The target is a stress-response A/B barrel domain-containing protein from Trypanosoma, possibly a single domain of it. The site spans a helical stretch, the loop that follows it and neighbouring strands.

Target sequence: MSAKMCHVVMFALDATKFAANLPGSELQRHLKLLRETVPGLLEINMGPTGTDLFPGYVDCSGGFTHCLVSKHTDVKALQEYVAHPNHVTFAELLKASYSKPPIRVDFELKE

The binder is a 122-residue nanobody, numbered sequentially rather than by an antibody scheme.

Starting design: EVQLVESGGGLVQPGGSLRLSCAASGFTFSYYYMSWVRQAPGKGLEWIGEIYPLGRTDYNPSLKSLVTISRDNSKNTLYLQMNSLRAEDTATYYCTADFLGGGGFGGDFDYWGQGTTVTVSS

Structure prediction before any mutation:
Amino acid sequence: MSAKMCHVVMFALDATKFAANLPGSELQRHLKLLRETVPGLLEINMGPTGTDLFPGYVDCSGGFTHCLVSKHTDVKALQEYVAHPNHVTFAELLKASYSKPPIRVDFELKE
Amino acid sequence: EVQLVESGGGLVQPGGSLRLSCAASGFTFSYYYMSWVRQAPGKGLEWIGEIYPLGRTDYNPSLKSLVTISRDNSKNTLYLQMNSLRAEDTATYYCTADFLGGGGFGGDFDYWGQGTTVTVSS
Repeated sequence: MSAKMCHVVMFALDATKFAANLPGSELQRHLKLLRETVPGLLEINMGPTGTDLFPGYVDCSGGFTHCLVSKHTDVKALQEYVAHPNHVTFAELLKASYSKPPIRVDFELKE
Repeated sequence: EVQLVESGGGLVQPGGSLRLSCAASGFTFSYYYMSWVRQAPGKGLEWIGEIYPLGRTDYNPSLKSLVTISRDNSKNTLYLQMNSLRAEDTATYYCTADFLGGGGFGGDFDYWGQGTTVTVSS
């Protein structure tokens, strides 16, 4: 039985390109579509990095503007997510919006 | 194991055209962002452009009018068409692959070919 997988990507998205490629509610529409169509996707969330969450907060985001976190039932489910047409379409829109290379980390979730 | 093998290089006259190919194996070609990069003798690497899994292309603005990148996912092959070649286009041309698409922004490419040499000379 394979372990659950956590998938994390830090994006640096150019604000003008991002607004053009994913205007209005399109980001949330893509995330909803992935939740509804991708087998083994337990959760997926993406949002802007926090910069001033409380007095004295130090921004350690390293120039990255957004973070995506997803959880998958196993490694096979992560592989199927990567290959899924709805993911490929979404990923291309993010790629078209990059201002510097993203960072990705995948790790096993122990429960 | 992953292989990227470029071909189609050689000697060409100024004003001529040339088509380079890159045969890919050992990974799922259709999931990767593919790029062409060149290095003129004694110079640094110059990114030519890229093609997305679904066929969108982005080019180095200084080369956009001279090159066309295409891919055939059914043949696992990347192409570079070059027209109106000039002496400054003399270089080694590399095929690259990158899963996240960050390579054109100064990131590393996941895989590199060995390169094919193009010489533009009268």

All structures and binding outcomes here were predicted by computation, and none was measured in an experiment.

## Trial 1: Y52H and G101A

In the starting design, Tyr52 of CDR2 lay against target Glu92, Lys95 and Ala96, while Gly101 of CDR3 made a backbone hydrogen bond to that lysine. The Y52H and G101A mutations seemed to hurt predicted binding badly. The variant could not be placed reliably, leaving the cause unclear, and the start remained the working design.

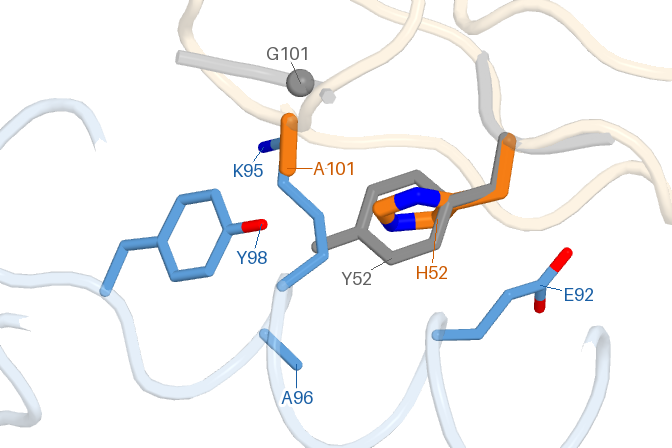
Y52H and G101A are overlaid on the earlier pose, with old side chains gray, new ones orange, and target Glu92, Lys95, Ala96 and Tyr98 blue. The close-ups each come from a single predicted structure, whose polar contacts are dashed; some don't hold up in repeat predictions, and the text doesn't count them.

## Trial 2: Y52W and F99P

Y52W enlarged the same CDR2 ring, and F99P replaced a CDR3 phenylalanine resting on target Val82. Put simply, the pair was predicted to make the binder stick more tightly, and both entered the working design.

Trp52 kept all the tyrosine's partners, Pro99 only grazed target Val82 and Arg104, and binder Asp110 gained a salt bridge with Arg104. Broader aromatic packing or a stiffer CDR3 could explain the gain.

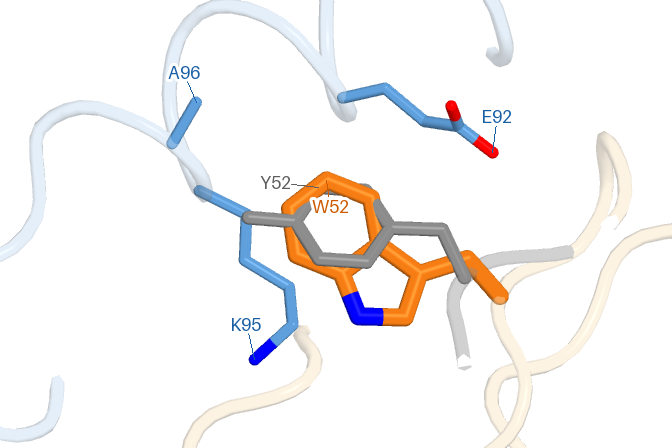
Y52W is shown beside target Glu92, Lys95 and Ala96.

## Trial 3: Y31W and Y33V

Here Y31W and Y33V were examined in CDR1, where Tyr31 touched target Ala83 and Val88, and Tyr33 touched target Lys95. Predicted binding was greatly diminished, and both were dropped. No dependable pose emerged; crowding at position 31 or losing the ring at 33 may have been responsible.

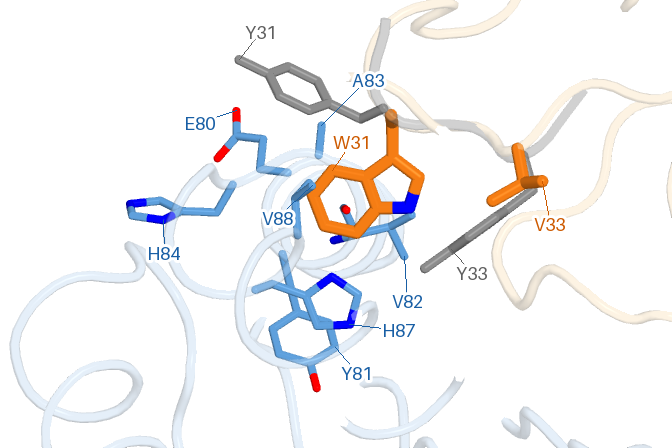
Y31W and Y33V are overlaid on the earlier pose near target Val82, Ala83 and Val88.

## Trial 4: Y33R and L54K

Binder Tyr33 leaned on target Lys95, while Leu54 of CDR2 contacted target Val88 and Glu92, with a backbone hydrogen bond to the latter. With Y33R and L54K, the modelled association deteriorated sharply, and neither was kept. The binding geometry was uncertain, but positive charges plausibly suited neither the target's lysine nor its nonpolar valine.

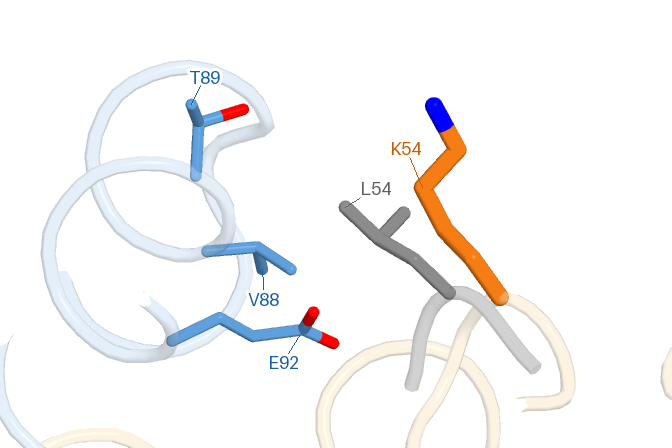
L54K is overlaid on the earlier pose beside target Val88, Thr89 and Glu92.

## Trial 5: L100Y and F105T

In CDR3, Leu100 touched target Pro102 and Arg104 and made a backbone hydrogen bond to Tyr98. Binder Phe105 covered target Tyr98, Lys100 and Pro101. The L100Y and F105T mutations seemed to hurt predicted binding and were discarded.

Binder Tyr100 met target Val82 and Arg104 without that hydrogen bond, and Thr105 merely brushed Arg104. Binder Tyr31 reached target Pro85, but the Asp110 salt bridge disappeared. Losing hold of the target's loop probably outweighed the new contacts.

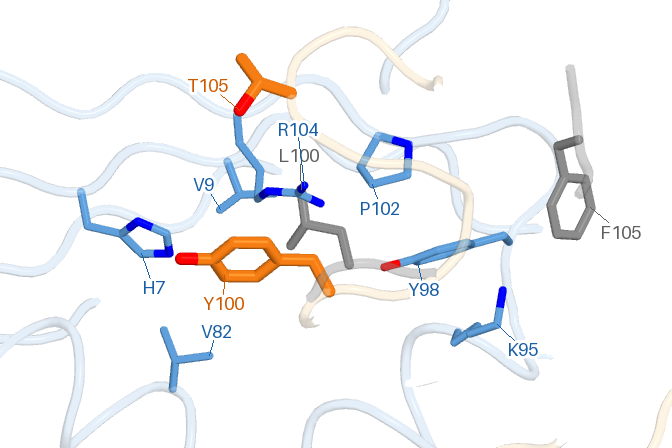
L100Y and F105T are shown with target Val82, Tyr98, Pro102 and Arg104.

## Trial 6: L54F and G102N

L54F replaced the leucine against target Val88 and Glu92, and G102N replaced a CDR3 glycine skimming target Tyr98, Pro101 and Pro102. The pair was predicted to make the binder stick far less tightly, so the working design stood. No trustworthy pose resulted, though either larger side chain might have lacked room.

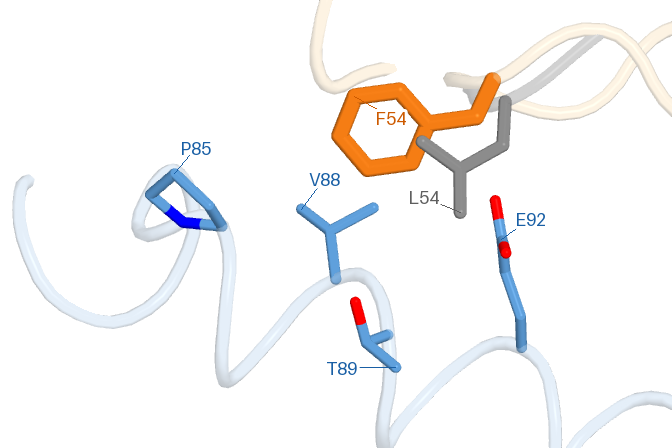
L54F is shown with target Pro85, Val88, Thr89 and Glu92.

## Trial 7: Y31V and G107L

This trial examined Y31V and G107L. Binder Tyr31 rested on target Ala83 and Val88, while Gly107 of CDR3 scarcely reached target Pro101. Predicted binding was greatly enhanced, and both mutations were carried forward.

Val31 retained only the Ala83 contact, Leu107 had no consistent target partner, and the binder's Asp110 salt bridge was lost. These contacts did not explain the gain, although relieved crowding or a changed CDR3 shape could have contributed.

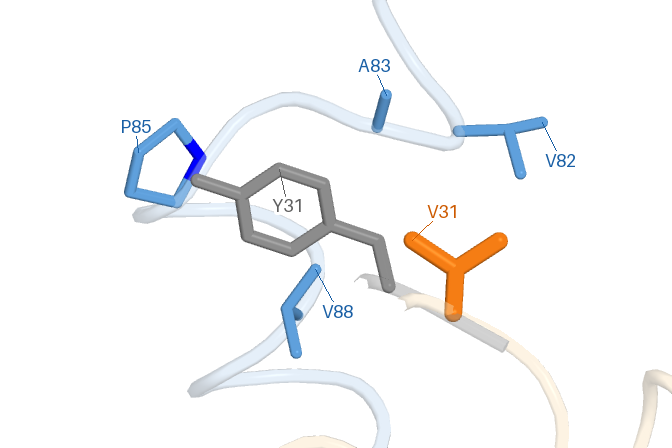
Y31V is shown with target Val82, Ala83, Pro85 and Val88.

## Trial 8: L54I and L100K

Binder Leu54 sat against target Val88 and Glu92, and binder Leu100 against target Pro102 and Arg104, each also making a backbone hydrogen bond. With L54I and L100K, the computed association worsened greatly, and both were rejected. The complex was poorly defined. Isoleucine's branching near the backbone may have fitted badly, or lysine may have repelled target Arg104.

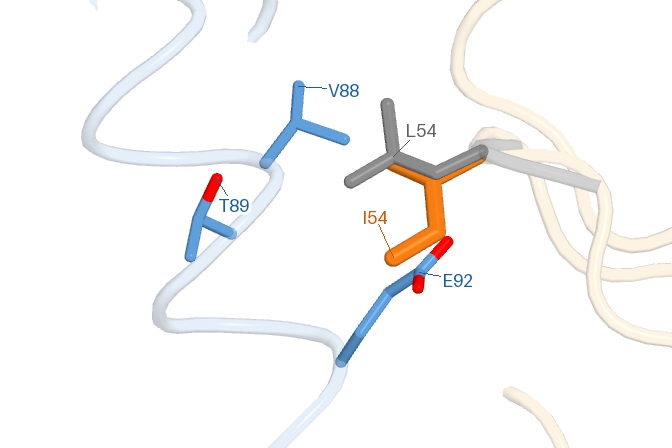
L54I is overlaid on the earlier pose near target Val88, Thr89 and Glu92.

## Trial 9: P53R and F105L

Pro53 of CDR2 touched target Val88 and Glu92, while binder Phe105 spanned target Tyr98 through Pro101. The P53R and F105L mutations seemed to hurt predicted binding severely and were set aside.

Arg53 still touched target Val88, hydrogen-bonded to the backbone of Val82 and made a backbone hydrogen bond to Glu92. Leu105 lost target Ser99, while CDR1 gained contacts. The additions apparently could not compensate for losing proline's rigidity, phenylalanine's flat face, or both.

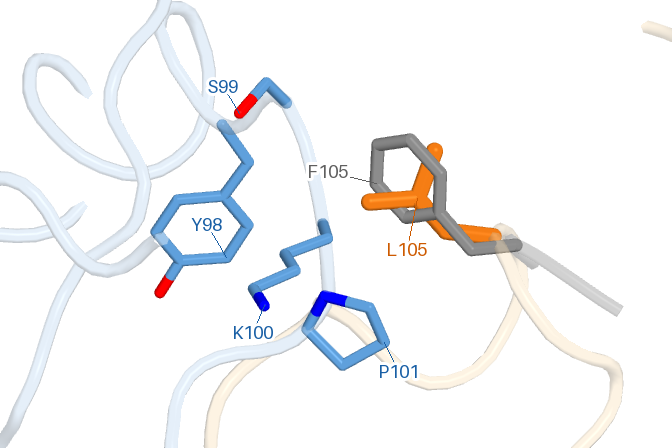
F105L is shown against target Tyr98, Ser99, Lys100 and Pro101.

## Trial 10: L54Y and G101D

L54Y replaced the leucine on target Val88 and Glu92, and G101D replaced the glycine hydrogen-bonded to target Lys95. Put simply, the binder was expected to stick far less tightly, and neither mutation stayed. With no reliable pose, one can only suspect that tyrosine was too bulky or that aspartate disturbed a close backbone approach.

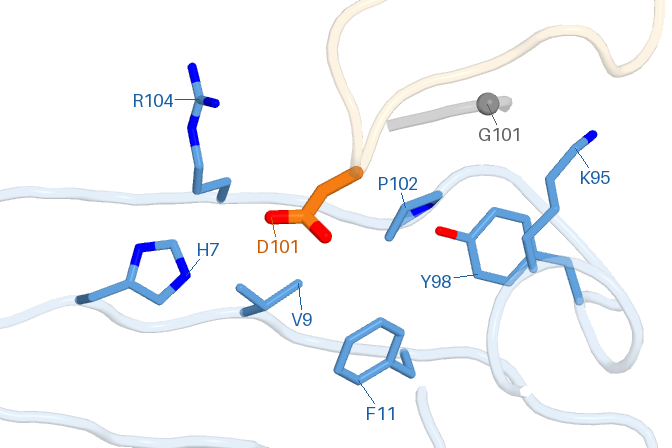
G101D is overlaid on the earlier pose near target Lys95, Tyr98, Pro102 and Arg104.

## Trial 11: P53N and F105I

Here P53N and F105I were examined, replacing the proline on target Val88 and Glu92 and the ring along target Tyr98 through Pro101. Modelled binding was greatly diminished, leaving the working design unchanged.

Asn53 made only a backbone hydrogen bond to target Glu92, and Ile105 lost target Tyr98 and Ser99, although binder Val31 gained target Val82. Reduced packing at either mutated position was the likely cost.

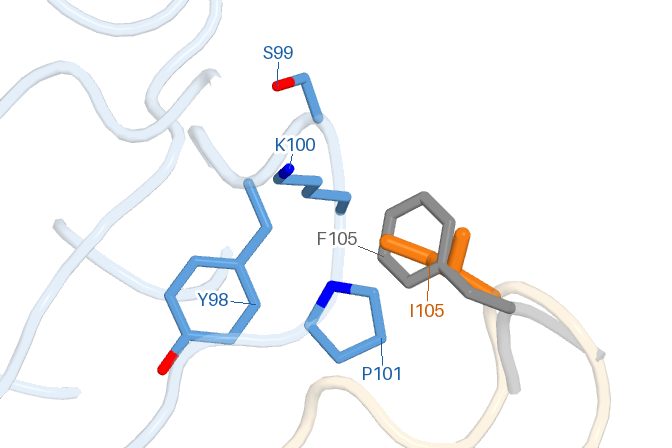
F105I is shown beside target Tyr98, Ser99, Lys100 and Pro101.

## Trial 12: V31L and Y33D

Binder Val31 touched target Ala83, and binder Tyr33 lay along target Lys95. With V31L and Y33D, the predicted association deteriorated steeply, and both were dropped.

Leu31 added target Val82, Asp33 formed a salt bridge with Lys95, and binder Leu100 reached target Ala91 and Glu92. However, binder Glu50 lost its own bridge to Lys95, and Pro53 lost its packing. The new charge pair may simply have displaced an existing one while unsettling CDR2.

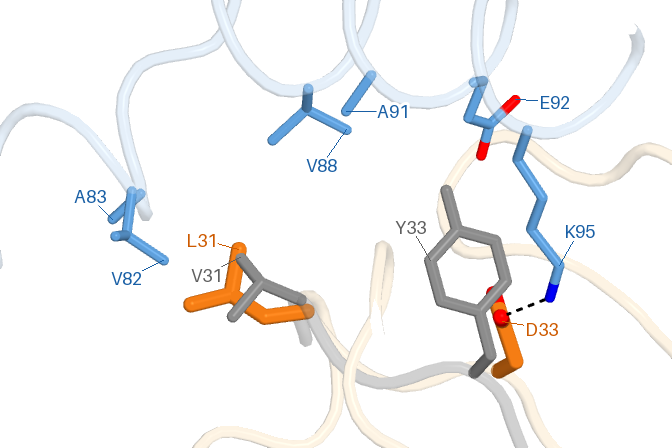
V31L and Y33D are shown with target Val82, Ala83, Glu92 and Lys95.

## Trial 13: Y33F and G102T

Binder Tyr33 contacted target Lys95, while Gly102 lightly touched target Tyr98, Pro101 and Pro102. The Y33F and G102T mutations seemed to hurt computed binding greatly, and the pair was not adopted.

Phe33 met target Ala91, Glu92 and Lys95, Thr102 pressed on target Pro102, and the binder's Asp110 salt bridge returned. The contacts did not explain the loss; perhaps CDR3 needed glycine's backbone freedom.

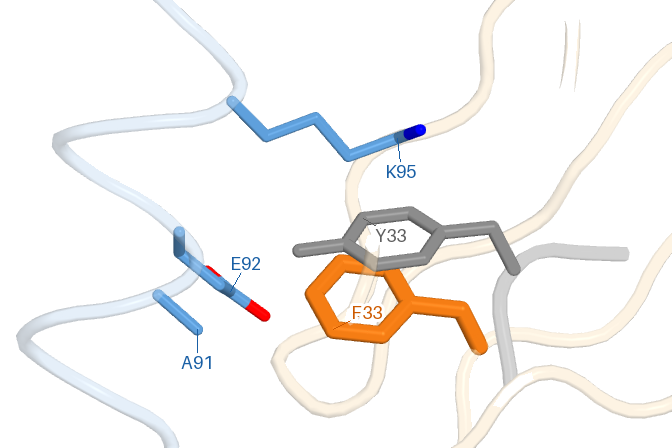
Y33F is shown beside target Ala91, Glu92 and Lys95.

## Trial 14: V31M and W52H

V31M lengthened the side chain on target Ala83, and W52H shrank the ring on target Glu92, Lys95 and Ala96. Together they were predicted to make the binder stick much less tightly, and were discarded. No clear pose emerged. Histidine may have covered too little of the helix, consistent with trial 1, though neither trial isolated it.

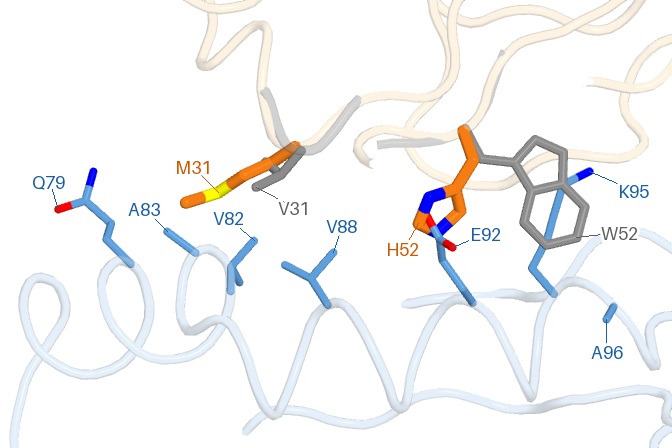
V31M and W52H are overlaid on the earlier pose near target Ala83, Glu92, Lys95 and Ala96.

## Trial 15: V31G and Y33F

This trial examined V31G, which removed the side chain touching target Ala83, and Y33F, which removed the hydroxyl from the ring on target Lys95. Predicted binding was enhanced, and both joined the working design.

Gly31 only brushed target Val82, Ala83 and Val88, while Phe33 contacted target Glu92 and Lys95. Binder Thr28 now touched target Gln79 and hydrogen-bonded to its backbone, and binder Tyr32 reached target Val82. CDR1 may have settled closer to the helix. Since trial 13 also contained Y33F, G102T was the likelier source of that earlier loss.

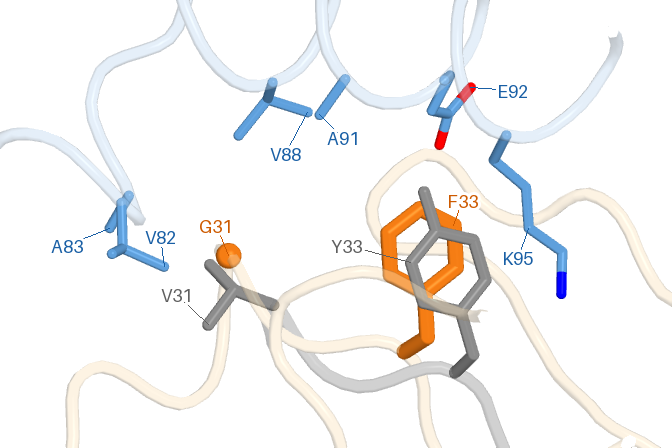
V31G and Y33F are shown with target Val82, Ala83, Val88, Glu92 and Lys95.

## Trial 16: E50Q and P53Y

In CDR2, Glu50 formed a salt bridge with target Lys95, and Pro53 nestled against target Val88 and Glu92. With E50Q and P53Y, the modelled association deteriorated greatly, and neither was kept. The binder's placement was uncertain; the lost charge or the bulky replacement for proline could each have mattered.

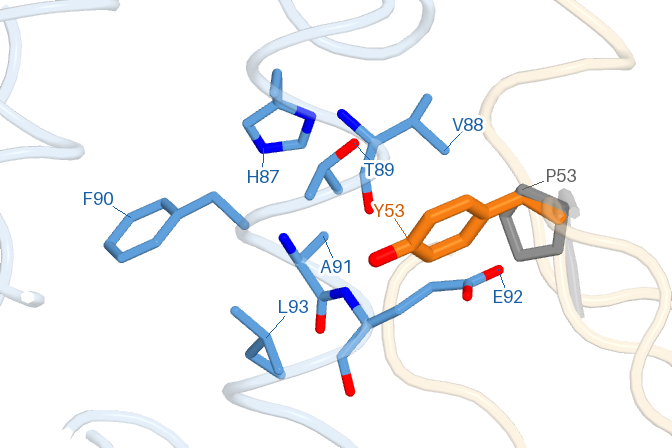
P53Y is overlaid on the earlier pose near target Val88, Ala91 and Glu92.

## Trial 17: G31Y and W52Y

G31Y and W52Y restored two starting tyrosines, where Gly31 grazed target Val82, Ala83 and Val88 and Trp52 covered target Glu92, Lys95 and Ala96. The change seemed to hurt predicted binding badly and was rejected. No convincing pose was found, suggesting that residues accommodated at the start no longer suited the altered loops.

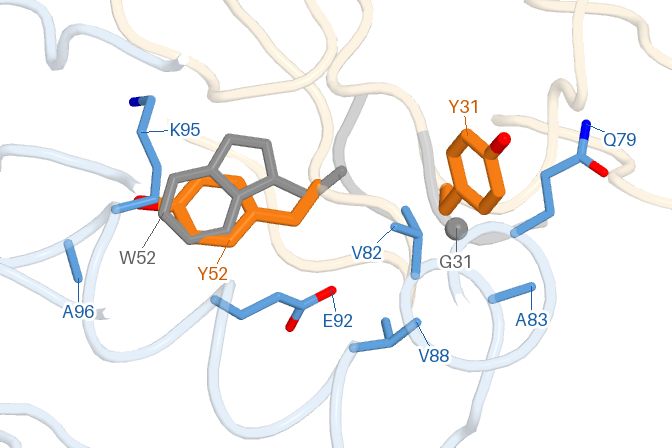
G31Y and W52Y are shown with target Ala83, Val88, Glu92, Lys95 and Ala96.

## The final design and what the target wants

The best design came from trial 15 and was predicted to bind far better than the start. It carried Y31G, Y33F, Y52W, F99P and G107L.

Final design: EVQLVESGGGLVQPGGSLRLSCAASGFTFSGYFMSWVRQAPGKGLEWIGEIWPLGRTDYNPSLKSLVTISRDNSKNTLYLQMNSLRAEDTATYYCTADPLGGGGFGLDFDYWGQGTTVTVSS

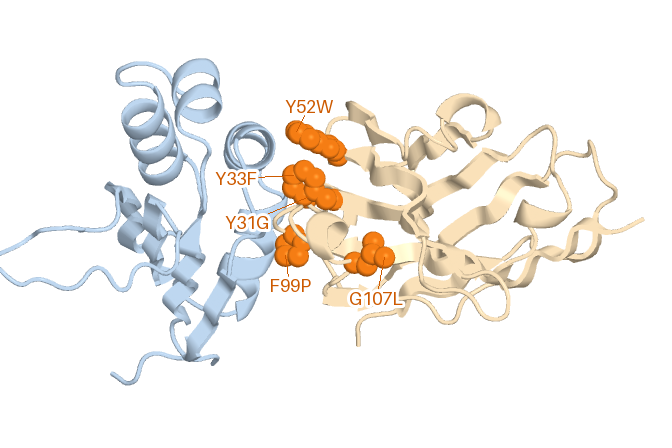
The final complex is shown with the target pale blue, the binder pale orange and side chains that differ from the start as orange spheres.

Because mutations came in pairs, preferences at single positions remain inferences. Around target Glu92 and Lys95, the predictions favored aromatic binder residues, Phe33 and Trp52, with acidic Glu50 pairing with the lysine. Nonpolar Pro53 and Leu54 suited target Val88. A small residue at binder position 31 was favored, perhaps because glycine let Thr28 and Tyr32 reach target Gln79 and Val82.

Along the target's loop, the predictions favored leucine at binder position 100, glycines at 101 and 102, and an aromatic ring at 105, with Leu100 and Gly101 supplying backbone hydrogen bonds. Binder Asp110 paired with target Arg104 in the final model, but that bridge did not track the outcomes.

The predictions argued against bulk at binder position 31, charge at 33, histidine at 52, and replacing Pro53, Leu54, Leu100, Gly101, Gly102 or Phe105. Overall, they favored preserving close nonpolar packing and existing backbone bonds over adding polar contacts at their expense.